A valine on a loop sits at the centre of this binding site, with backbone groups open to hydrogen bonding and an acidic pair just along the chain. It belongs to our target, the S1 motif domain of small ribosomal subunit protein bS1 from Escherichia coli O157:H7. The binder is an antibody Fv.

Target: GAIVTGKVTAVDAKGATVELADGVEGYLRASEASRDRVEDATLVLSVGDEVEAKFTGVDRKNRAISLSVR

Starting design: VH: QVQLVQSGAEVKKPGASVKVSCKASGYTFTSYNINWVRQAPGQGLEWMGDIYPGNGVTQYDKKFQGRVTMTRDTSISTAYMELSRLRSDDTAVYYCARRGTHDYITPSMGVWGQGTTVTVSS VL: DIQMTQSPSFLSASVGDRVTITCRASQGILNMLAWYQQKPEKAPKRLIYAASNLASGVPSRFSGSGSGTEFTLTISSLQPEDFATYYCQQRYGLTMTFGQGTKLEIK

Modelled complex:
């Protein structure tokens, strides 16, 4: 549930890779990328975007920390 | 204070290339995207693309895909836009612009360079 | 691509007037819209981001509203220094698109 800030380093339709402080990597799924749900993360995120998001757990599929902006 | 200072005016012939520089100061260069926007005489603003200097990833508007290359040199905090195979309708003022701070959801261009006039004529 | 259409293209108004400029997107863009002011021979200046947030240093007579496909920029009491061209700009999807501009002349 902690709030973290990071930079989007890669994005595709499914979600975005976010570089957090100290080199820790987070993953932000498209469904969690905005308050209005979108099916394609590239609609609302681009590489270089700064995001503020909640830590929601571990994303085992993407081997990263799970994030949500919701 | 945050500044973007661009290279000087250029006069080019059709078929040539131009490379415009944008030197950043007053902030961490690698942390903010640099956008390139042009404006033909008497016309509106046209987004060309951007670069994230942290990793060099670019995105170009399809109108310029294949003719534009955006690069950066992090050692001198400078971004570059190169446009090739110039034609007369590429005559415009070219701006670099940095995204605003704290634009977490809807990034926009909060800091602009002074513009570089590029004239393409025979 | 998402097209942004501004209306009107030209507007003439008197000091003190309330002025409204409209921007319509060709598809929904949530609130992902900014407004810029550009004076002759100058770089654009950001006025509004995220449809309704006033940028730092911008006078409170400027305001923005809207979401989805319809957006407005309002100047509540027009001042002589507000002579300029105004642009909306969307950032939804992979590219950014500007409206064609609204030139505001002061009578």

Every structure here is predicted, and every effect comes from comparing computed interfaces rather than from measurement. Each round tests a variant against the incumbent, the best design so far. Binder residues are marked VH or VL, unmarked residues are the target's, and numbering is sequential along each chain.

## Round 1: VH Y52L

VH Tyr52, in CDR-H2, rests against Val47 and Gly48. Does Y52L improve affinity?

Prediction: No, affinity drops sharply. No reliable pose emerges, suggesting that leucine cannot replace the flat ring against this loop.

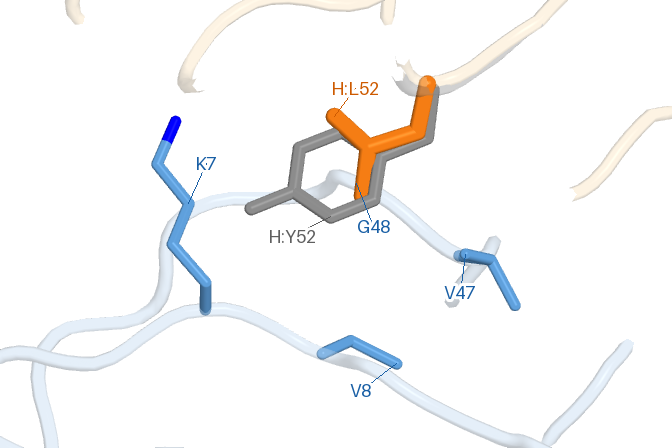
VH Y52L overlaid on the earlier pose near Val47 and Gly48, with the old side chain gray, the new one orange and target residues blue. Only one of the repeated predictions is pictured each time, with dashes for its possible hydrogen bonds; the text follows the consensus of the predictions, so the two can differ.

## Round 2: VH H102K, VL R91K

VH His102, in CDR-H3, has no steady partner. VL Arg91, in CDR-L3, touches Leu45 and hydrogen-bonds to Ser46 and the backbones of Leu43 and Leu45. How would two lysines change engagement?

Prediction: They strengthen it greatly, and both carry forward. VH Lys102 stays free, while VL Lys91 keeps only the Ser46 bond. VH Arg99 gains a bond to the Val47 backbone and VL Leu94 meets Ser46, though CDR-H3 loses packing along Asp49 to Val51. The interface may settle better, but neither mutation can be credited alone.

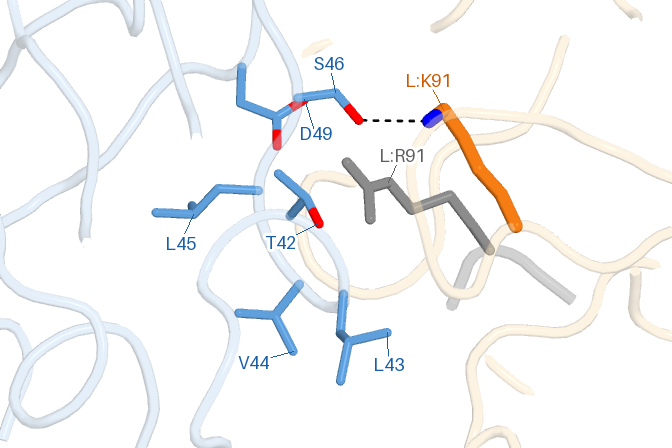
VL R91K beside Leu43, Leu45 and Ser46.

## Round 3: VH Y104N, VL L94D

VH Tyr104 now lacks a stable contact, while VL Leu94 lies against Thr42 and Ser46. What happens to binding with Y104N and L94D?

Prediction: Binding decreases steeply. VH Asn104 touches and hydrogen-bonds to Glu50, but VL Asp94 only grazes Thr42. Trading hydrophobic packing for a charge may be the cost.

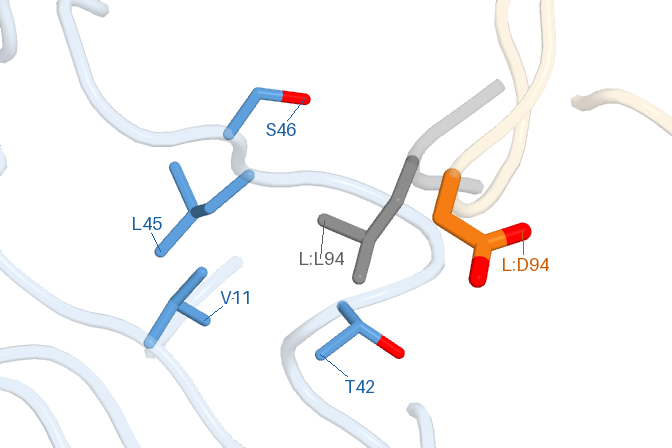
VL L94D beside Thr42 and Ser46.

## Round 4: VH N33S, VL L30V

VH Asn33, in CDR-H1, hydrogen-bonds to the Val47 backbone, and VL Leu30, in CDR-L1, touches Asp36. Is N33S with L30V an improvement?

Prediction: No, a large regression, with no dependable pose. Both side chains are shorter and may fail to reach their partners.

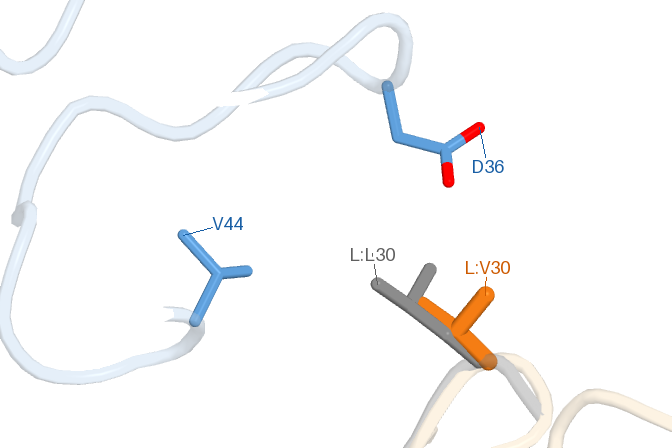
VL L30V overlaid on the earlier pose near Asp36 and Val44.

## Round 5: VL L30N

This time VL Leu30, the neighbour of Asp36, changes alone. Does L30N improve affinity?

Prediction: No, affinity drops. Asparagine holds no steady contact, so leucine's nonpolar bulk probably helps, even beside an acidic residue.

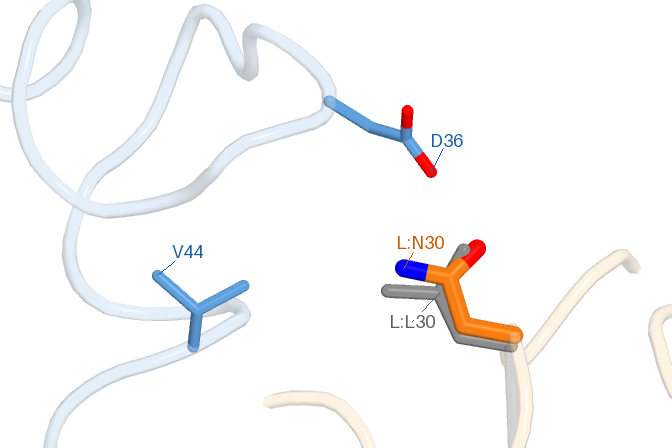
VL L30N with Asp36 and Val44.

## Round 6: VH N33F

VH Asn33 offers its amide to the Val47 backbone. How would N33F change engagement?

Prediction: It weakens engagement severely, leaving the pose uncertain. Phenylalanine cannot make that hydrogen bond and may crowd the loop.

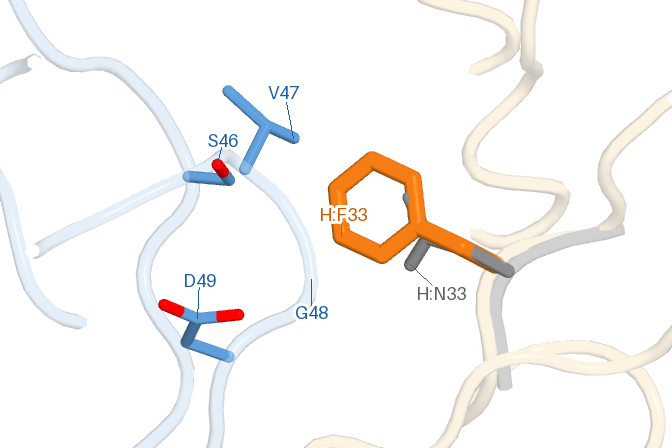
VH N33F overlaid on the earlier pose near Val47 and Gly48.

## Round 7: VH D103A

VH Asp103, in CDR-H3, makes no lasting contact. What happens to binding with D103A?

Prediction: Binding increases, and this variant becomes the incumbent. VH Ala103 nestles against Asp49 and bonds backbone to backbone with Glu50, while VH Tyr104 gains contact with Val44. A small, uncharged residue probably lets the loop approach an acidic strand that repels aspartate.

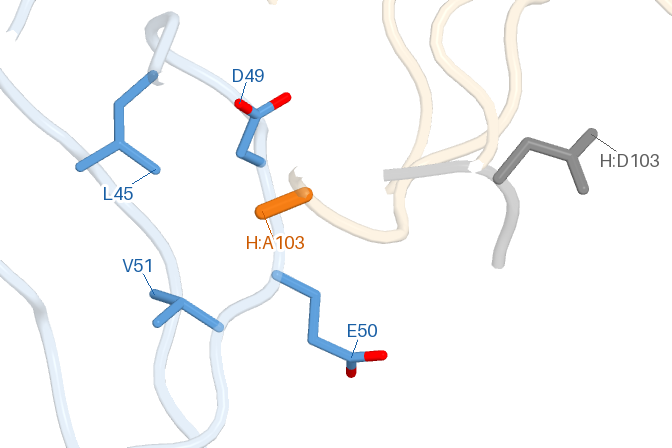
VH D103A near Asp49 and Glu50, with the old binder overlaid on the new pose.

## Round 8: VH N55D

VH Asn55, in CDR-H2, hydrogen-bonds to the Thr9 backbone. Does N55D represent an improvement?

Prediction: No, a major regression, without a trustworthy pose. Aspartate is similar in shape, so the likely trouble is its charge or its inability to donate a hydrogen bond.

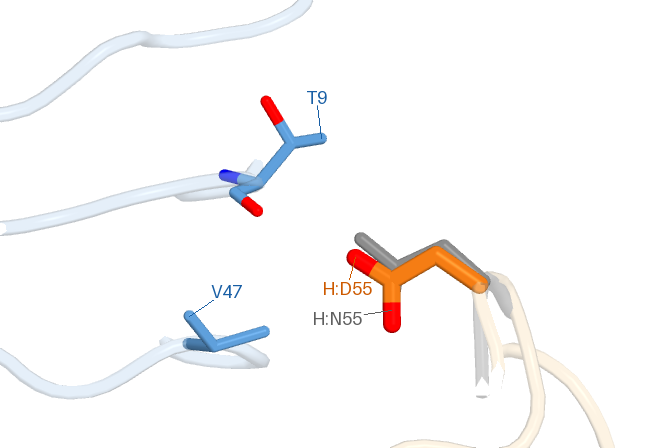
VH N55D overlaid on the earlier pose near Thr9 and Val47.

## Round 9: VH Y52K, VL Y92K

VH Tyr52 covers Lys7, Val47 and Gly48, and VL Tyr92 leans on Leu43. Do lysines at both positions improve affinity?

Prediction: No, affinity plunges, and no convincing pose forms. Losing both rings probably removes useful packing, and Lys7 may repel VH Lys52.

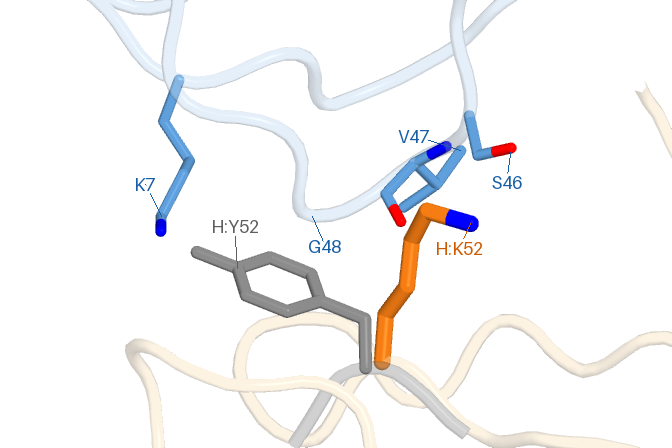
VH Y52K overlaid on the earlier pose near Lys7, Val47 and Gly48.

## Round 10: VH N55Y, VH Y104L

VH Asn55 bonds to the Thr9 backbone. VH Tyr104 bonds to the Ala33 backbone and touches Val44 and Leu45. How would N55Y with Y104L change engagement?

Prediction: They weaken it. VH Tyr55 meets Thr9 and Val47, and VH Leu104 meets Ser34 and Val44. That packing apparently fails to repay the lost hydrogen bonds.

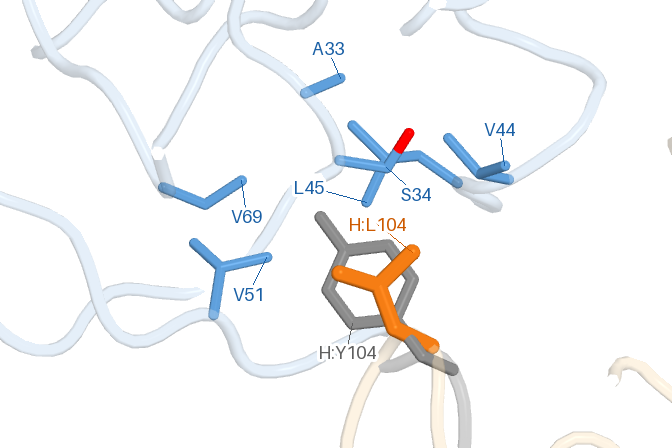
VH Y104L among Ala33, Ser34, Val44 and Leu45.

## Round 11: VH S31V, VH R99H

The backbone of VH Ser31 bonds to Lys7. VH Arg99 bonds to the Val47 backbone and forms a salt bridge with Asp49. What happens to binding with S31V and R99H?

Prediction: Binding decreases greatly. VH Val31 preserves the backbone bond, but VH His99 holds neither partner. The shorter, mostly neutral histidine is the likelier cause.

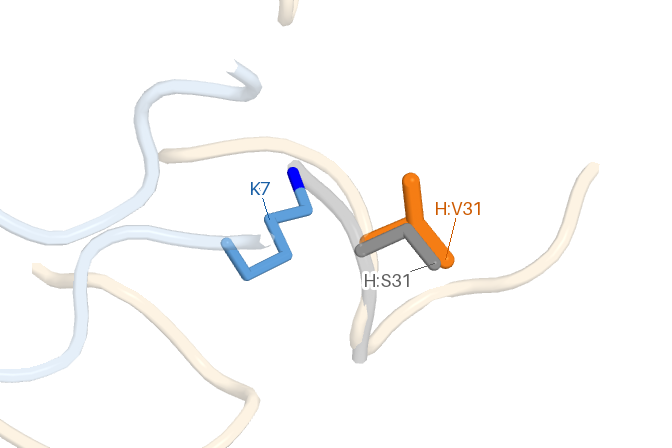
VH S31V beside Lys7.

## Round 12: VL G93R

VL Gly93 shares a backbone hydrogen bond with Leu43. Is G93R an improvement?

Prediction: No; binding is about the same, and the incumbent stays. A salt bridge to Asp40 replaces that bond. VH Tyr104 and VL Lys91 gain bonds to the target's backbone, while VL Leu94 leaves Ser46. Gains and losses seem to cancel.

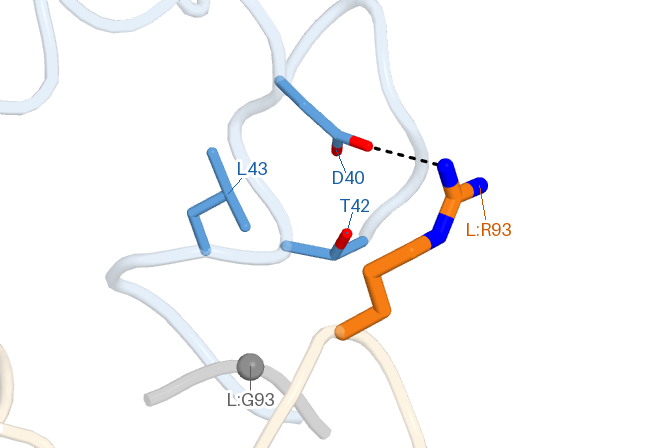
VL G93R with Asp40, Thr42 and Leu43.

## Round 13: VH Y104G, VL K91R

VH Tyr104 contacts Ala33, Val44 and Leu45, and VL Lys91 bonds to Ser46. Does Y104G with K91R improve affinity?

Prediction: No, affinity drops. VH Gly104 merely brushes Val44, VL Arg91 skims Leu43 and Ser46, and VL Leu94 loses Ser46. Either the missing ring or the bulkier arginine could be responsible.

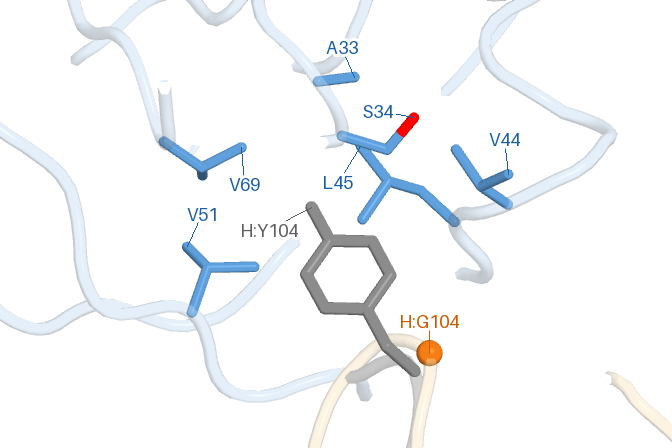
VH Y104G among Ala33, Val44 and Leu45.

## Round 14: VH A103K, VL Y92F

VH Ala103 engages Asp49 and Glu50, while VL Tyr92 touches Leu43. How would A103K with Y92F change engagement?

Prediction: They weaken it. VL Phe92 retains Leu43, but VH Lys103 hardly reaches Glu50 and Glu52, and VH Tyr104 loses Val44. A close backbone fit may matter more here than opposite charge.

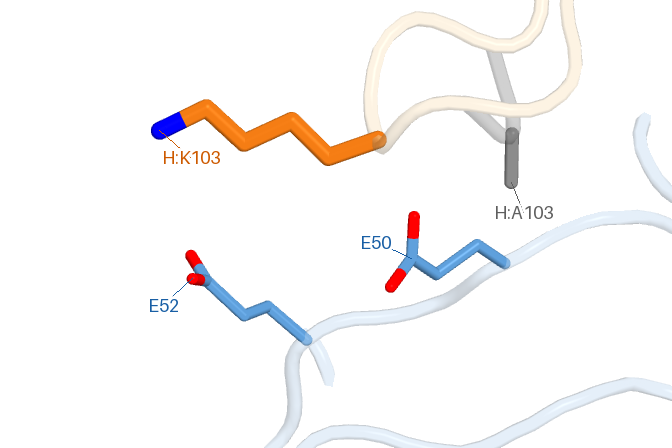
VH A103K near Glu50 and Glu52, with the old binder overlaid on the new pose.

## Round 15: VL G93S, VL L94V

VL Gly93 bonds to the Leu43 backbone, and VL Leu94 spans Thr42 and Ser46. What happens to binding with G93S and L94V?

Prediction: Binding decreases. VL Ser93 loses the bond and only grazes Thr42 and Leu43, while VL Val94 keeps just Thr42. Glycine's flexibility, leucine's reach or both may be missed.

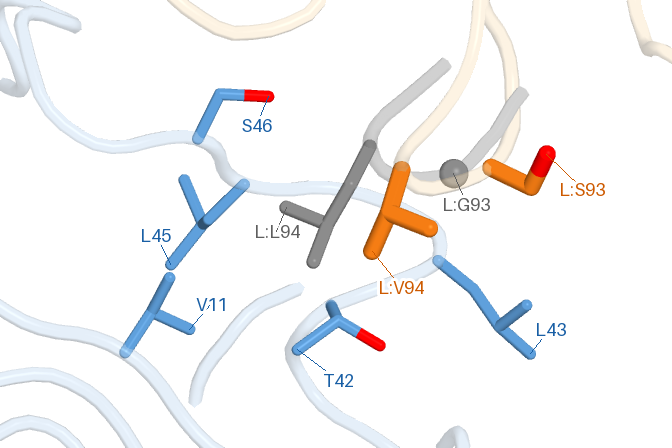
VL G93S and L94V beside Thr42, Leu43 and Ser46.

## Round 16: VH K102S, VL M32R

VH Lys102 makes only faint contact with Glu50, as VL Met32 in CDR-L1 does with Leu43. Is K102S with M32R an improvement?

Prediction: Yes, an improvement, and both are kept. VL Arg32 settles against Val44, which VH Tyr104 releases, while VH Ser102 still just brushes Glu50. The arginine's packing may help, though its effect is not isolated.

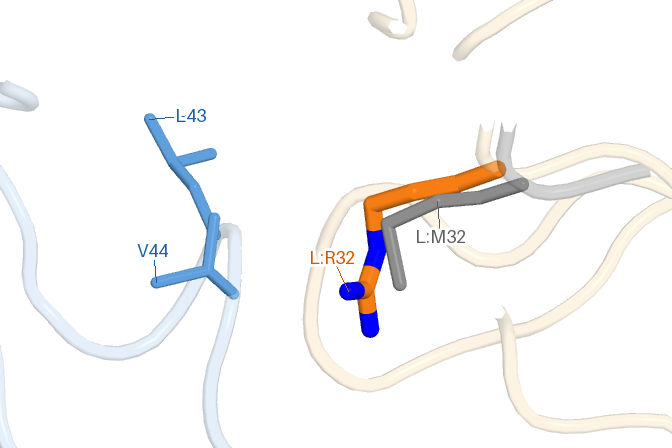
VL M32R beside Leu43 and Val44.

## The resulting design

The round 16 variant is the best overall, with predicted binding far better than the start's. It differs from the start by VH H102S, VH D103A, VL M32R and VL R91K.

Final design: VH: QVQLVQSGAEVKKPGASVKVSCKASGYTFTSYNINWVRQAPGQGLEWMGDIYPGNGVTQYDKKFQGRVTMTRDTSISTAYMELSRLRSDDTAVYYCARRGTSAYITPSMGVWGQGTTVTVSS VL: DIQMTQSPSFLSASVGDRVTITCRASQGILNRLAWYQQKPEKAPKRLIYAASNLASGVPSRFSGSGSGTEFTLTISSLQPEDFATYYCQQKYGLTMTFGQGTKLEIK

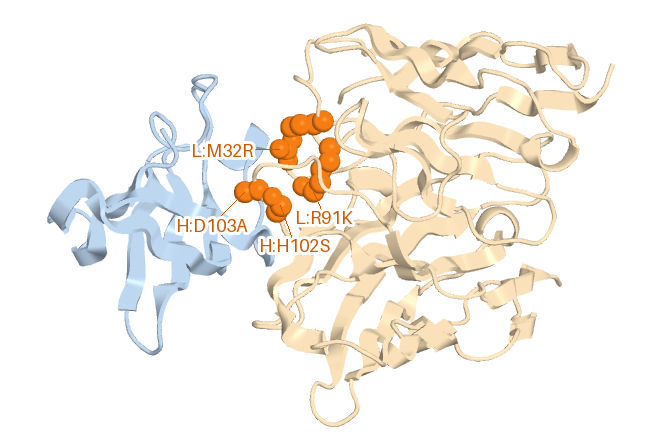
The whole final complex, with the target pale blue, the binder pale orange and side chains that differ from the start as orange spheres.

## What this target wants

Around Val47, the predictions favor an aromatic ring at VH 52, flanked by asparagines at VH 33 and 55 that hydrogen-bond to the target's backbone. At the acidic Asp49 and Glu50, they favor a small, neutral residue at VH 103 and probably arginine at VH 99. Beside Asp36, they favor leucine at VL 30.

Along Thr42 to Ser46, the evidence comes mostly from paired mutations. It leans toward VL Arg32, Lys91 and Leu94, a ring at VL 92, and tyrosine at VH 104, whose partners shift and end up as Glu52 and Val69. VL 93 accepts glycine or arginine.

The predictions argue against aspartate at VH 55 or 103, and probably at VL 94. They also discourage stripping away packing rings or trading hydrogen bonds to the target's backbone for bulk alone.